# Mutating an antibody Fv against a DUF6265 domain

The target was a DUF6265 domain-containing protein from Hyphomonas sp.

Target sequence: MARLAAGLAALAAACSTTPEAAPAHPLGWLSGCWESEAGDYREIWSAPDHGYLFGYALALKEGAPVFFEQMRIDSGEMFVLSAYPAGKGPFPFPEYSVTGTSVVFANPDHDYPQMIAYAREGDRMSAAISLADGSKEQNFALRRCAG

Starting heavy (HC) and light (LC) chains, each numbered sequentially: VH: QVQLQQSGAELVKPGASVKLSCKASGYFSEFTRFYWVKQRPGQGLEWIGEIFLVFGTTNFNEKFKSKATLTVDKSSSTAYMQLSSLTSEDSAVYYCTRIFASDYWGQGTLVTVSA VL: DIQMTQSPASLSVSVGETVTITCRASENIYNRLAWYQQKQGKSPQLLVYAASRLADGVPSRFSGSGSGTQYSLKINSLQSEDFGSYYCQHSYGDISTFGGGTKLEIK

The two are predicted to dock like this:
Amino acid sequence: MARLAAGLAALAAACSTTPEAAPAHPLGWLSGCWESEAGDYREIWSAPDHGYLFGYALALKEGAPVFFEQMRIDSGEMFVLSAYPAGKGPFPFPEYSVTGTSVVFANPDHDYPQMIAYAREGDRMSAAISLADGSKEQNFALRRCAG
Amino acid sequence: QVQLQQSGAELVKPGASVKLSCKASGYFSEFTRFYWVKQRPGQGLEWIGEIFLVFGTTNFNEKFKSKATLTVDKSSSTAYMQLSSLTSEDSAVYYCTRIFASDYWGQGTLVTVSA
Amino acid sequence: DIQMTQSPASLSVSVGETVTITCRASENIYNRLAWYQQKQGKSPQLLVYAASRLADGVPSRFSGSGSGTQYSLKINSLQSEDFGSYYCQHSYGDISTFGGGTKLEIK
Repeated sequence: MARLAAGLAALAAACSTTPEAAPAHPLGWLSGCWESEAGDYREIWSAPDHGYLFGYALALKEGAPVFFEQMRIDSGEMFVLSAYPAGKGPFPFPEYSVTGTSVVFANPDHDYPQMIAYAREGDRMSAAISLADGSKEQNFALRRCAG
Repeated sequence: QVQLQQSGAELVKPGASVKLSCKASGYFSEFTRFYWVKQRPGQGLEWIGEIFLVFGTTNFNEKFKSKATLTVDKSSSTAYMQLSSLTSEDSAVYYCTRIFASDYWGQGTLVTVSA
Repeated sequence: DIQMTQSPASLSVSVGETVTITCRASENIYNRLAWYQQKQGKSPQLLVYAASRLADGVPSRFSGSGSGTQYSLKINSLQSEDFGSYYCQHSYGDISTFGGGTKLEIK
């Protein structure tokens, strides 16, 4: 009886002594499922995995897919977003800036877009694409996917 | 090409407030960040704070939290910084900076606080 | 807040010399470091961003390097137009800070 009680206490103590977790990935806030209010655009990002984030976007019209894109973020010295619109690519967009809740990727040598940006506030995500000077901007107001 | 035009020099008395402006020409992305930098005569650069338009959020160096207020008028593409309760320590050149896919600095605004 | 310690505070050198200016961050800033040049009476001008990338129009005699907490700006074969003040700035996280500056003077 006493040996069994001591064994249970030792197991509970062992479970409470986990090592300190590694620092969170600076873009971990991007992960999850994000959708437009109208439900016609969805963008999904994996949790960071060994320095990679994988994602895809899907645009719908009347419930049918009309466009898809795959993406990967690499975490070298700087982040680089590689875009694969409709499976073509990669089109690389090196990080221009990053904060605790936002990131801007830019490639001024690309035709369009030249900028890809994300920013998060709580359960809201804002995304945009544009030319490097900010013209021809398209904005995407996103929220966590339902259910 | 984006250019930043800052408002003219200010001569103000201690205890007053001043509102500095920074007008951006060209296109005005919602992902634009404006931040402000202080430079006292013969001294280095101090980051004051920033405003990020997409959520209207601001971040400040703690030293300036009660000194500076940042706003943006999107319709005129103009960022503003108000400095309150001015003292001689606030006499400086103030720069605005715009960050997006490229980086631009305004020409600076001299503020002189004199009794 | 991340503190930036920049050295030297001033440097007296001749045209044609090579100089190195350093910045140390109080914690890892993951290469989110910029270098600026400021001529007297003028706005700062971006030289290097992302620790090692030259801004458009910056001569190749400027180079940035470093990682982690240690970063450097190198100017090879100094030209007369290179005299002035130099600043590093980190942009990691929500708060940014500048180094104390380096005044580069003609000898």

All structures and binding effects described here were computed rather than measured.

## 1. HC Arg98

The first round changed HC Arg98 to Asp in CDR-H3, where the arginine only grazed target Asp133. The predicted effect was negative. The aspartate made no lasting contact, and HC Ala101 lost its packing against target Ala132. An acid near Asp133 may have been repelled.

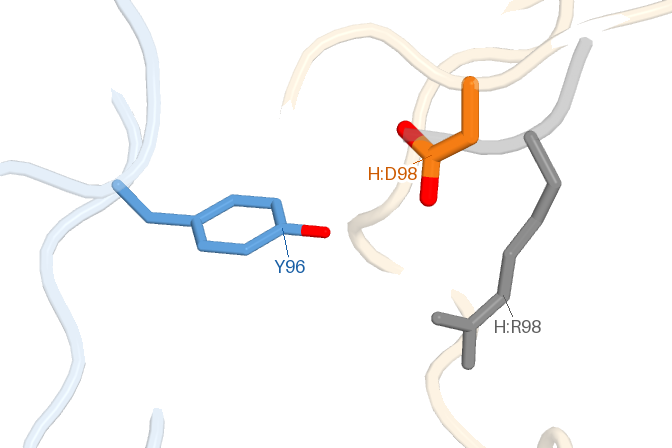
HC Arg98 to Asp near target Tyr96, with the old side chain gray, the new one orange and target residues blue. These views use one predicted model apiece and draw its polar contacts as dashes; the discussion ignores those that don't recur across predictions.

## 2. HC Phe100

HC Phe100, a CDR-H3 residue lying against target Met115, Asp133 and Gly134, became Ser. This was predicted to be strongly deleterious. No reliable binding arrangement emerged, suggesting that serine was too small to replace the ring's contact surface.

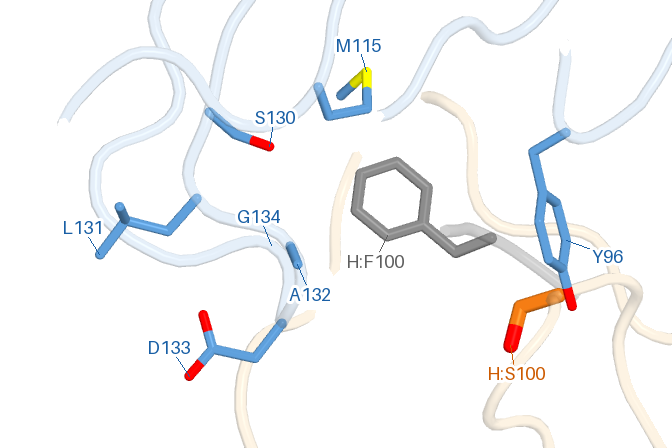
HC Phe100 to Ser, overlaid on the earlier pose beside target Met115, Asp133 and Gly134.

## 3. HC Phe31 and Arg33

This round combined HC Phe31 to Tyr with HC Arg33 to Lys in CDR-H1. The phenylalanine covered target strand residues Ala117 to Ala119 and Ser126 to Ala128, while the arginine brushed Thr99 and Ser102. The variant was predicted to bind much worse. It could not be placed with confidence, and neither mutation could be blamed individually.

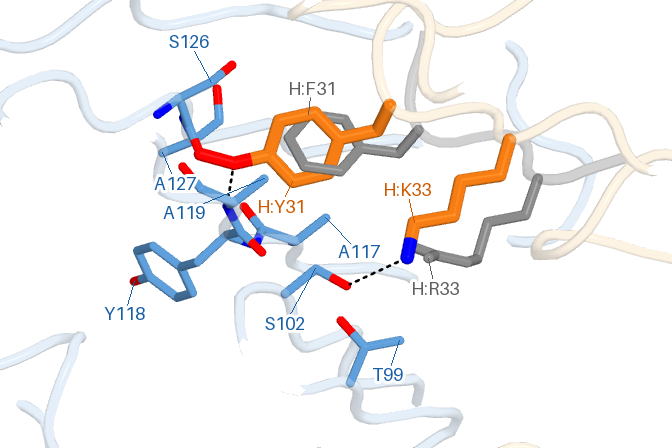
HC Phe31 to Tyr and Arg33 to Lys, with target Thr99, Ser102, Ala117 and Ser126.

## 4. HC Phe31

HC Phe31 to Trp enlarged the ring resting on those same target strands. The mutation was expected to hurt greatly. The binding geometry became uncertain, perhaps because the bulky indole did not fit against this surface.

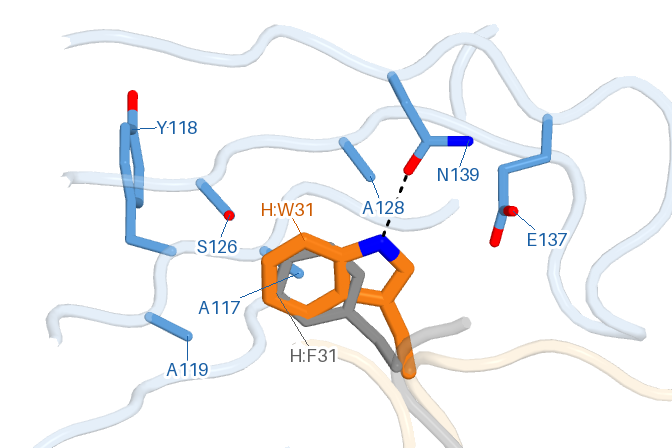
HC Phe31 to Trp beside target Ala117, Ala119, Ser126 and Ala128.

## 5. LC Asn31

In CDR-L1, LC Asn31 made only glancing contact with target loop residues Glu77 and Met78 before its mutation to Lys. The change was predicted to stabilize the complex, and it entered the running best. The lysine packed against Glu77 and formed a salt bridge with it, a likely benefit of added reach and positive charge.

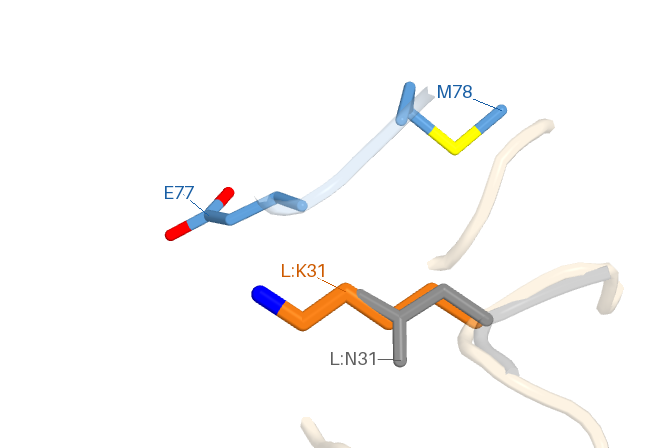
LC Asn31 to Lys with target Glu77 and Met78.

## 6. HC Arg33

HC Arg33 to Leu replaced a side chain in light contact with target Ser97, Thr99 and Ser102. The predicted effect was strongly negative. Leucine only skimmed Thr99, and HC Asp103 lost its hydrogen bond to target Tyr96, although new packing appeared elsewhere, including LC Tyr49 against Tyr96. These hydroxyl-bearing target residues may favor a long polar partner, but arginine's sparse contacts did not explain so large a loss.

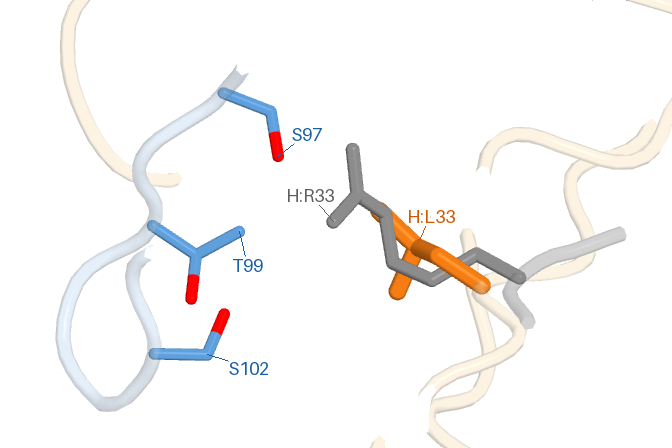
HC Arg33 to Leu with target Ser97, Thr99 and Ser102.

## 7. LC Arg32

LC Arg32, in CDR-L1, packed against target Phe79 and Val98 and formed a salt bridge with Glu95. Changing it to Tyr was predicted to destabilize the complex severely. No dependable pose was found, plausibly because tyrosine could not supply the charge pairing.

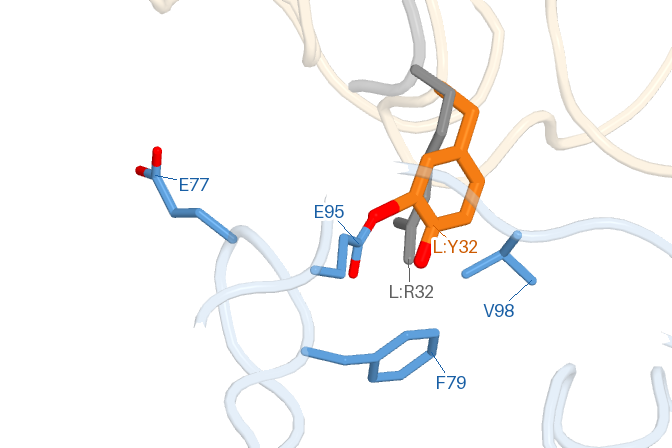
LC Arg32 to Tyr among target Glu77, Phe79, Glu95 and Val98.

## 8. HC Ser29

HC Ser29 to Ala removed a CDR-H1 hydroxyl from a residue hydrogen-bonded to target Glu137. The mutation was predicted to be neutral and was not kept. Alanine packed against target Gly134 instead, while HC Ser102 lost a backbone hydrogen bond to target Tyr96. The bond to Glu137 was apparently dispensable.

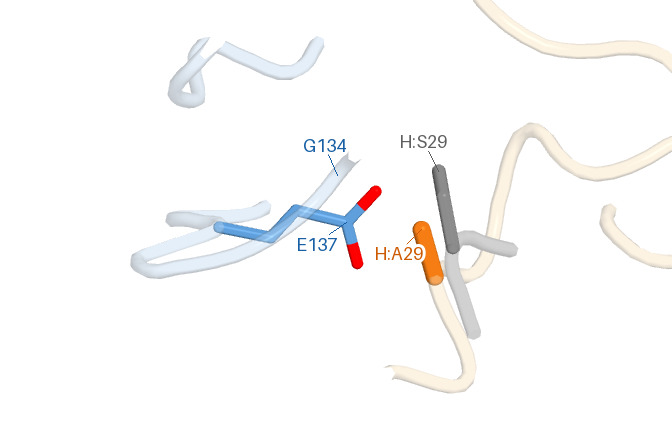
HC Ser29 to Ala with target Gly134 and Glu137.

## 9. HC Phe52

In CDR-H2, HC Phe52 rested against target Ser102 and Ala119 and was replaced by Tyr. Predicted binding was essentially unchanged, so the running best stood. Tyrosine preserved both contacts, and HC Ala101 gained a backbone hydrogen bond to target Tyr96. The added hydroxyl seemed to offer little.

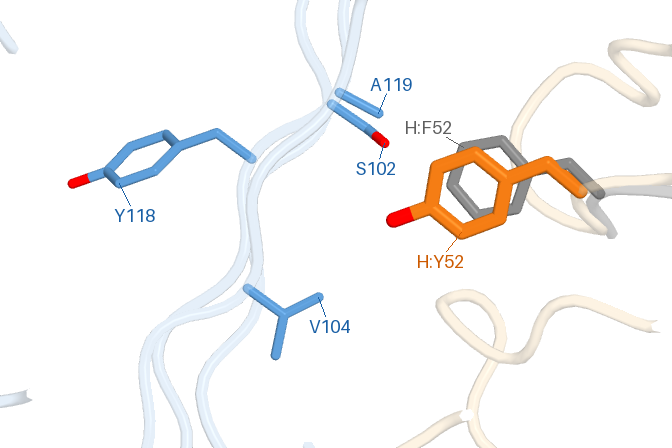
HC Phe52 to Tyr with target Ser102 and Ala119.

## 10. LC Arg32

LC Arg32 to Met again altered the partner of target Phe79, Val98 and Glu95. The variant was predicted to bind far worse, and its placement was uncertain. Methionine is long and flexible but, like tyrosine, uncharged, which strengthened the inference that this site needed a positive charge.

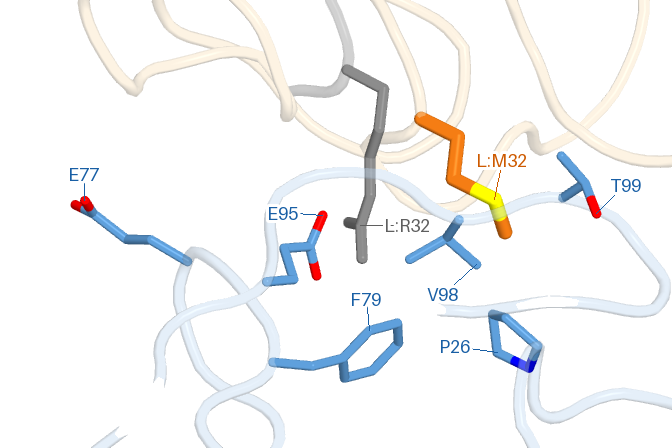
LC Arg32 to Met among target Glu77, Phe79, Glu95 and Val98.

## 11. HC Phe31 and Phe100

This round paired HC Phe31 to His with HC Phe100 to Tyr. The former ring covered the target strands around Ala117 and Ser126, and the latter touched Met115 and Ala132 to Gly134. Together the mutations were predicted to be beneficial, and both joined the running best.

Histidine retained most of the packing and hydrogen-bonded to target Ser126. Tyrosine lay against target Val104, Met115 and Gly134 and hydrogen-bonded to Ser130. Polar rings plausibly suited these serine-bearing surfaces, although this round could not apportion the credit.

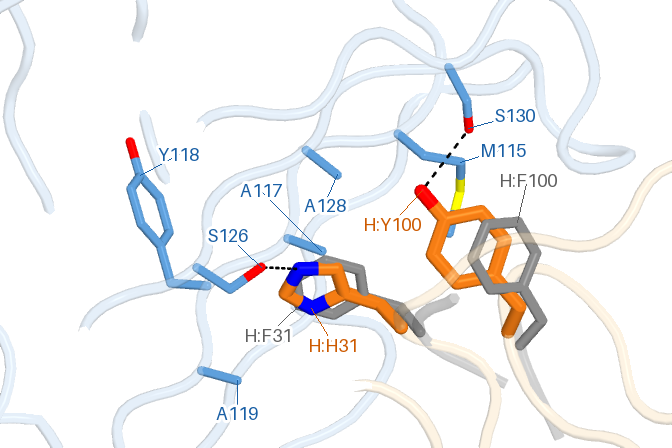
HC Phe31 to His and Phe100 to Tyr, with target Met115, Ala117, Ser126 and Ser130.

## 12. HC Phe52

HC Phe52 to Leu removed the ring lying against target Ser102 and Ala119. The predicted effect was strongly positive, making this variant the running best. Leucine itself made only faint contact with those residues, but HC Arg33 gained a hydrogen bond to target Ser97 and HC Val54 packed against target Ser126. A smaller side chain may have let its neighbors settle closer.

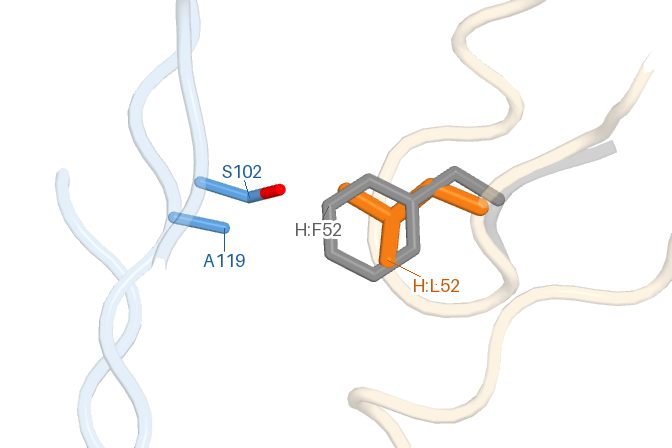
HC Phe52 to Leu with target Ser102 and Ala119.

## 13. HC His31 and Ala101

HC His31 to Phe was combined with HC Ala101 to Gly in CDR-H3. The histidine had packed on the target strands and bonded to Ser126. The alanine had touched target Met115 and Ala132 and bonded through its backbone to Tyr96. The pair was expected to hurt.

Phenylalanine packed without the hydrogen bond, and glycine kept only marginal contacts. HC Arg33 and HC Asp103 lost their bonds to target Ser97 and Tyr96, respectively, and HC Val54 left Ser126. Either mutation could have been responsible.

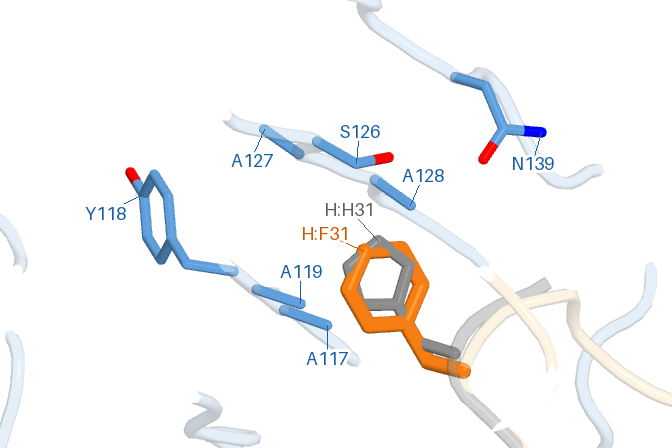
HC His31 to Phe with target Ala117, Ala119, Ser126 and Ala128.

## 14. HC Ala101

HC Ala101 to Gly was then tested alone, at the position contacting target Tyr96, Met115 and Ala132. It was predicted to have no appreciable effect and was not retained. All three contacts faded, so they probably contributed little.

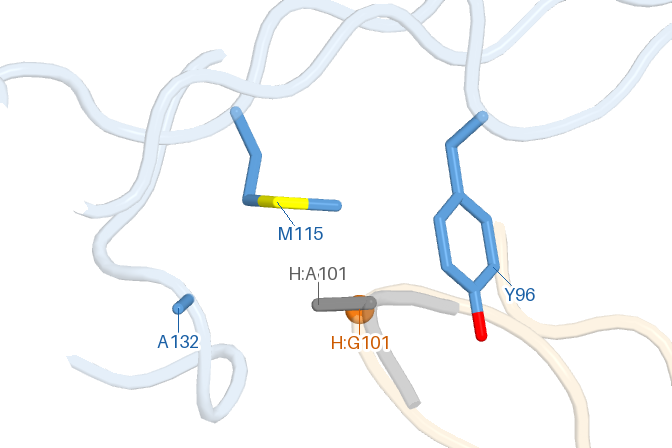
HC Ala101 to Gly with target Tyr96, Met115 and Ala132.

## 15. HC His31

HC His31 to Phe, also alone, replaced the ring that packed on the strands and hydrogen-bonded to target Ser126. The mutation was predicted to destabilize the complex. Phenylalanine added contact with target Ala127 but lacked the bond, and the HC Arg33 bond to Ser97 and HC Val54 packing on Ser126 vanished again. This probably accounted for round 13 and suggested that histidine's small polar ring helped position its neighbors.

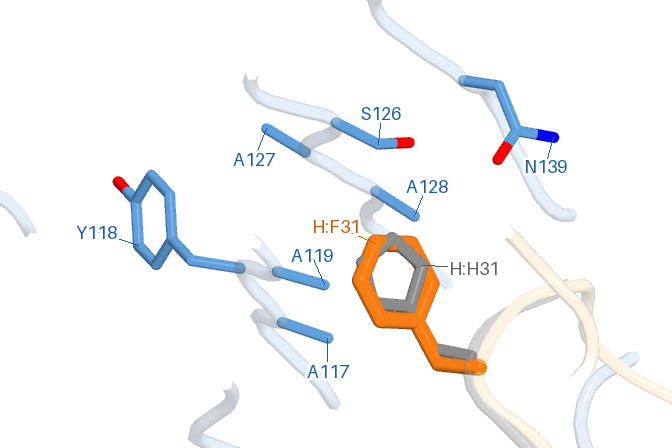
HC His31 to Phe beside target Ala117, Ser126, Ala127 and Ala128.

## 16. HC Glu30 and Leu52

This round introduced HC Glu30 to Ile and HC Leu52 to Glu. The CDR-H1 glutamate had bonded through its backbone to target Glu137, and the leucine had grazed target Ser102 and Ala119. The combination was predicted to be neutral and was not adopted.

Isoleucine kept the backbone bond and packed against target Asn139, while the new glutamate touched as lightly as leucine. HC His31 lost contact with target Ala128, and HC Tyr100 with Gly134. Both positions seemed tolerant, although opposing effects could have canceled.

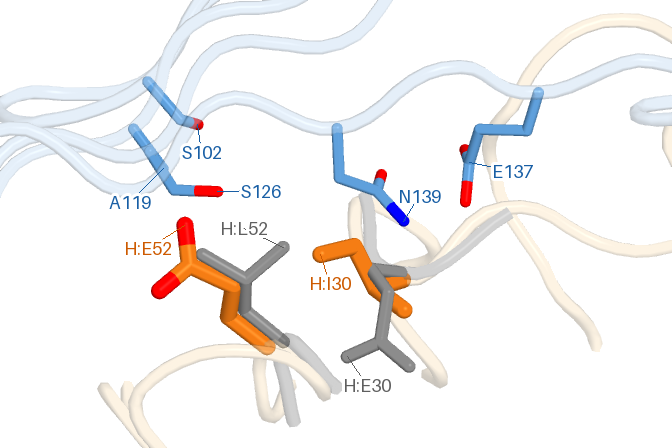
HC Glu30 to Ile and Leu52 to Glu, with target Ser102, Ala119, Glu137 and Asn139.

## 17. HC Val54

HC Val54, a CDR-H2 residue packed against target Ser126, was mutated to Ser. The variant was predicted to bind worse. Serine merely brushed target Ala119, and HC Glu30 lost its backbone bond to target Glu137. Valine's branched, nonpolar side chain probably filled this space better.

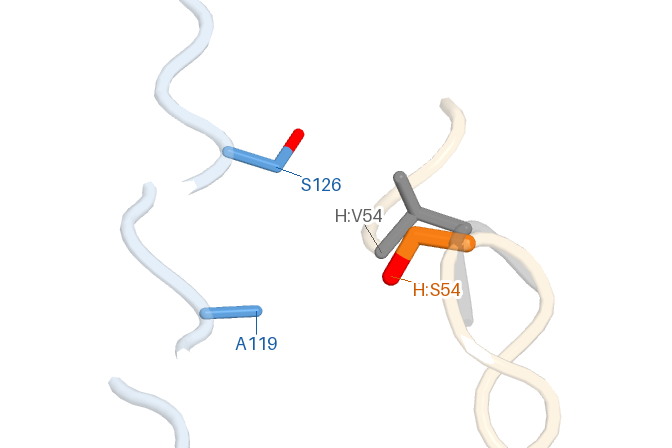
HC Val54 to Ser with target Ala119 and Ser126.

## The resulting design and the target's preferences

The best design overall came from round 12 and carried LC Asn31 to Lys, HC Phe31 to His, HC Phe100 to Tyr and HC Phe52 to Leu. It was predicted to bind far better than the starting Fv, with a confidently modelled interface.

Final sequences: VH: QVQLQQSGAELVKPGASVKLSCKASGYFSEHTRFYWVKQRPGQGLEWIGEILLVFGTTNFNEKFKSKATLTVDKSSSTAYMQLSSLTSEDSAVYYCTRIYASDYWGQGTLVTVSA VL: DIQMTQSPASLSVSVGETVTITCRASENIYKRLAWYQQKQGKSPQLLVYAASRLADGVPSRFSGSGSGTQYSLKINSLQSEDFGSYYCQHSYGDISTFGGGTKLEIK

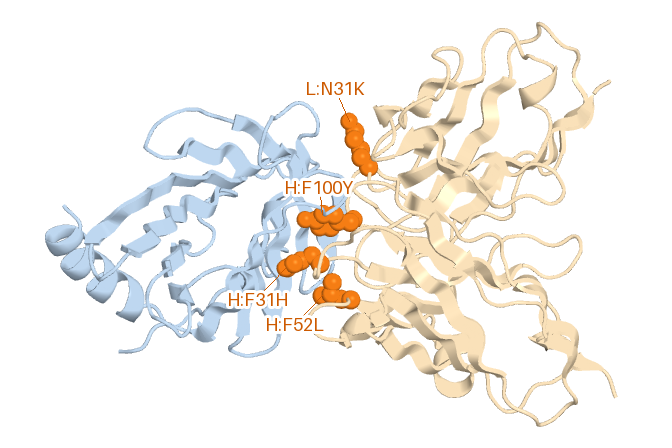
The final complex, with the target pale blue, the binder pale orange and side chains differing from the start as orange spheres.

On the target's strands, the predictions favored a compact hydrogen-bonding ring at HC 31 and valine at HC 54, both against Ser126. They also favored an aromatic ring at HC 100 over target Met115, arginine at HC 33 near Ser97 and Thr99, and leucine over an aromatic ring at HC 52. At target Glu77 and Glu95, they favored the positive charges of LC Lys31 and LC Arg32. HC Tyr27, HC Phe55 and LC Asp94 also contacted the target but were never varied, while HC 29 and HC 101 tolerated smaller side chains.

The predictions argued against uncharged replacements for LC Arg32, tryptophan at HC 31, leucine at HC 33, aspartate at HC 98, and serine at HC 54 or HC 100.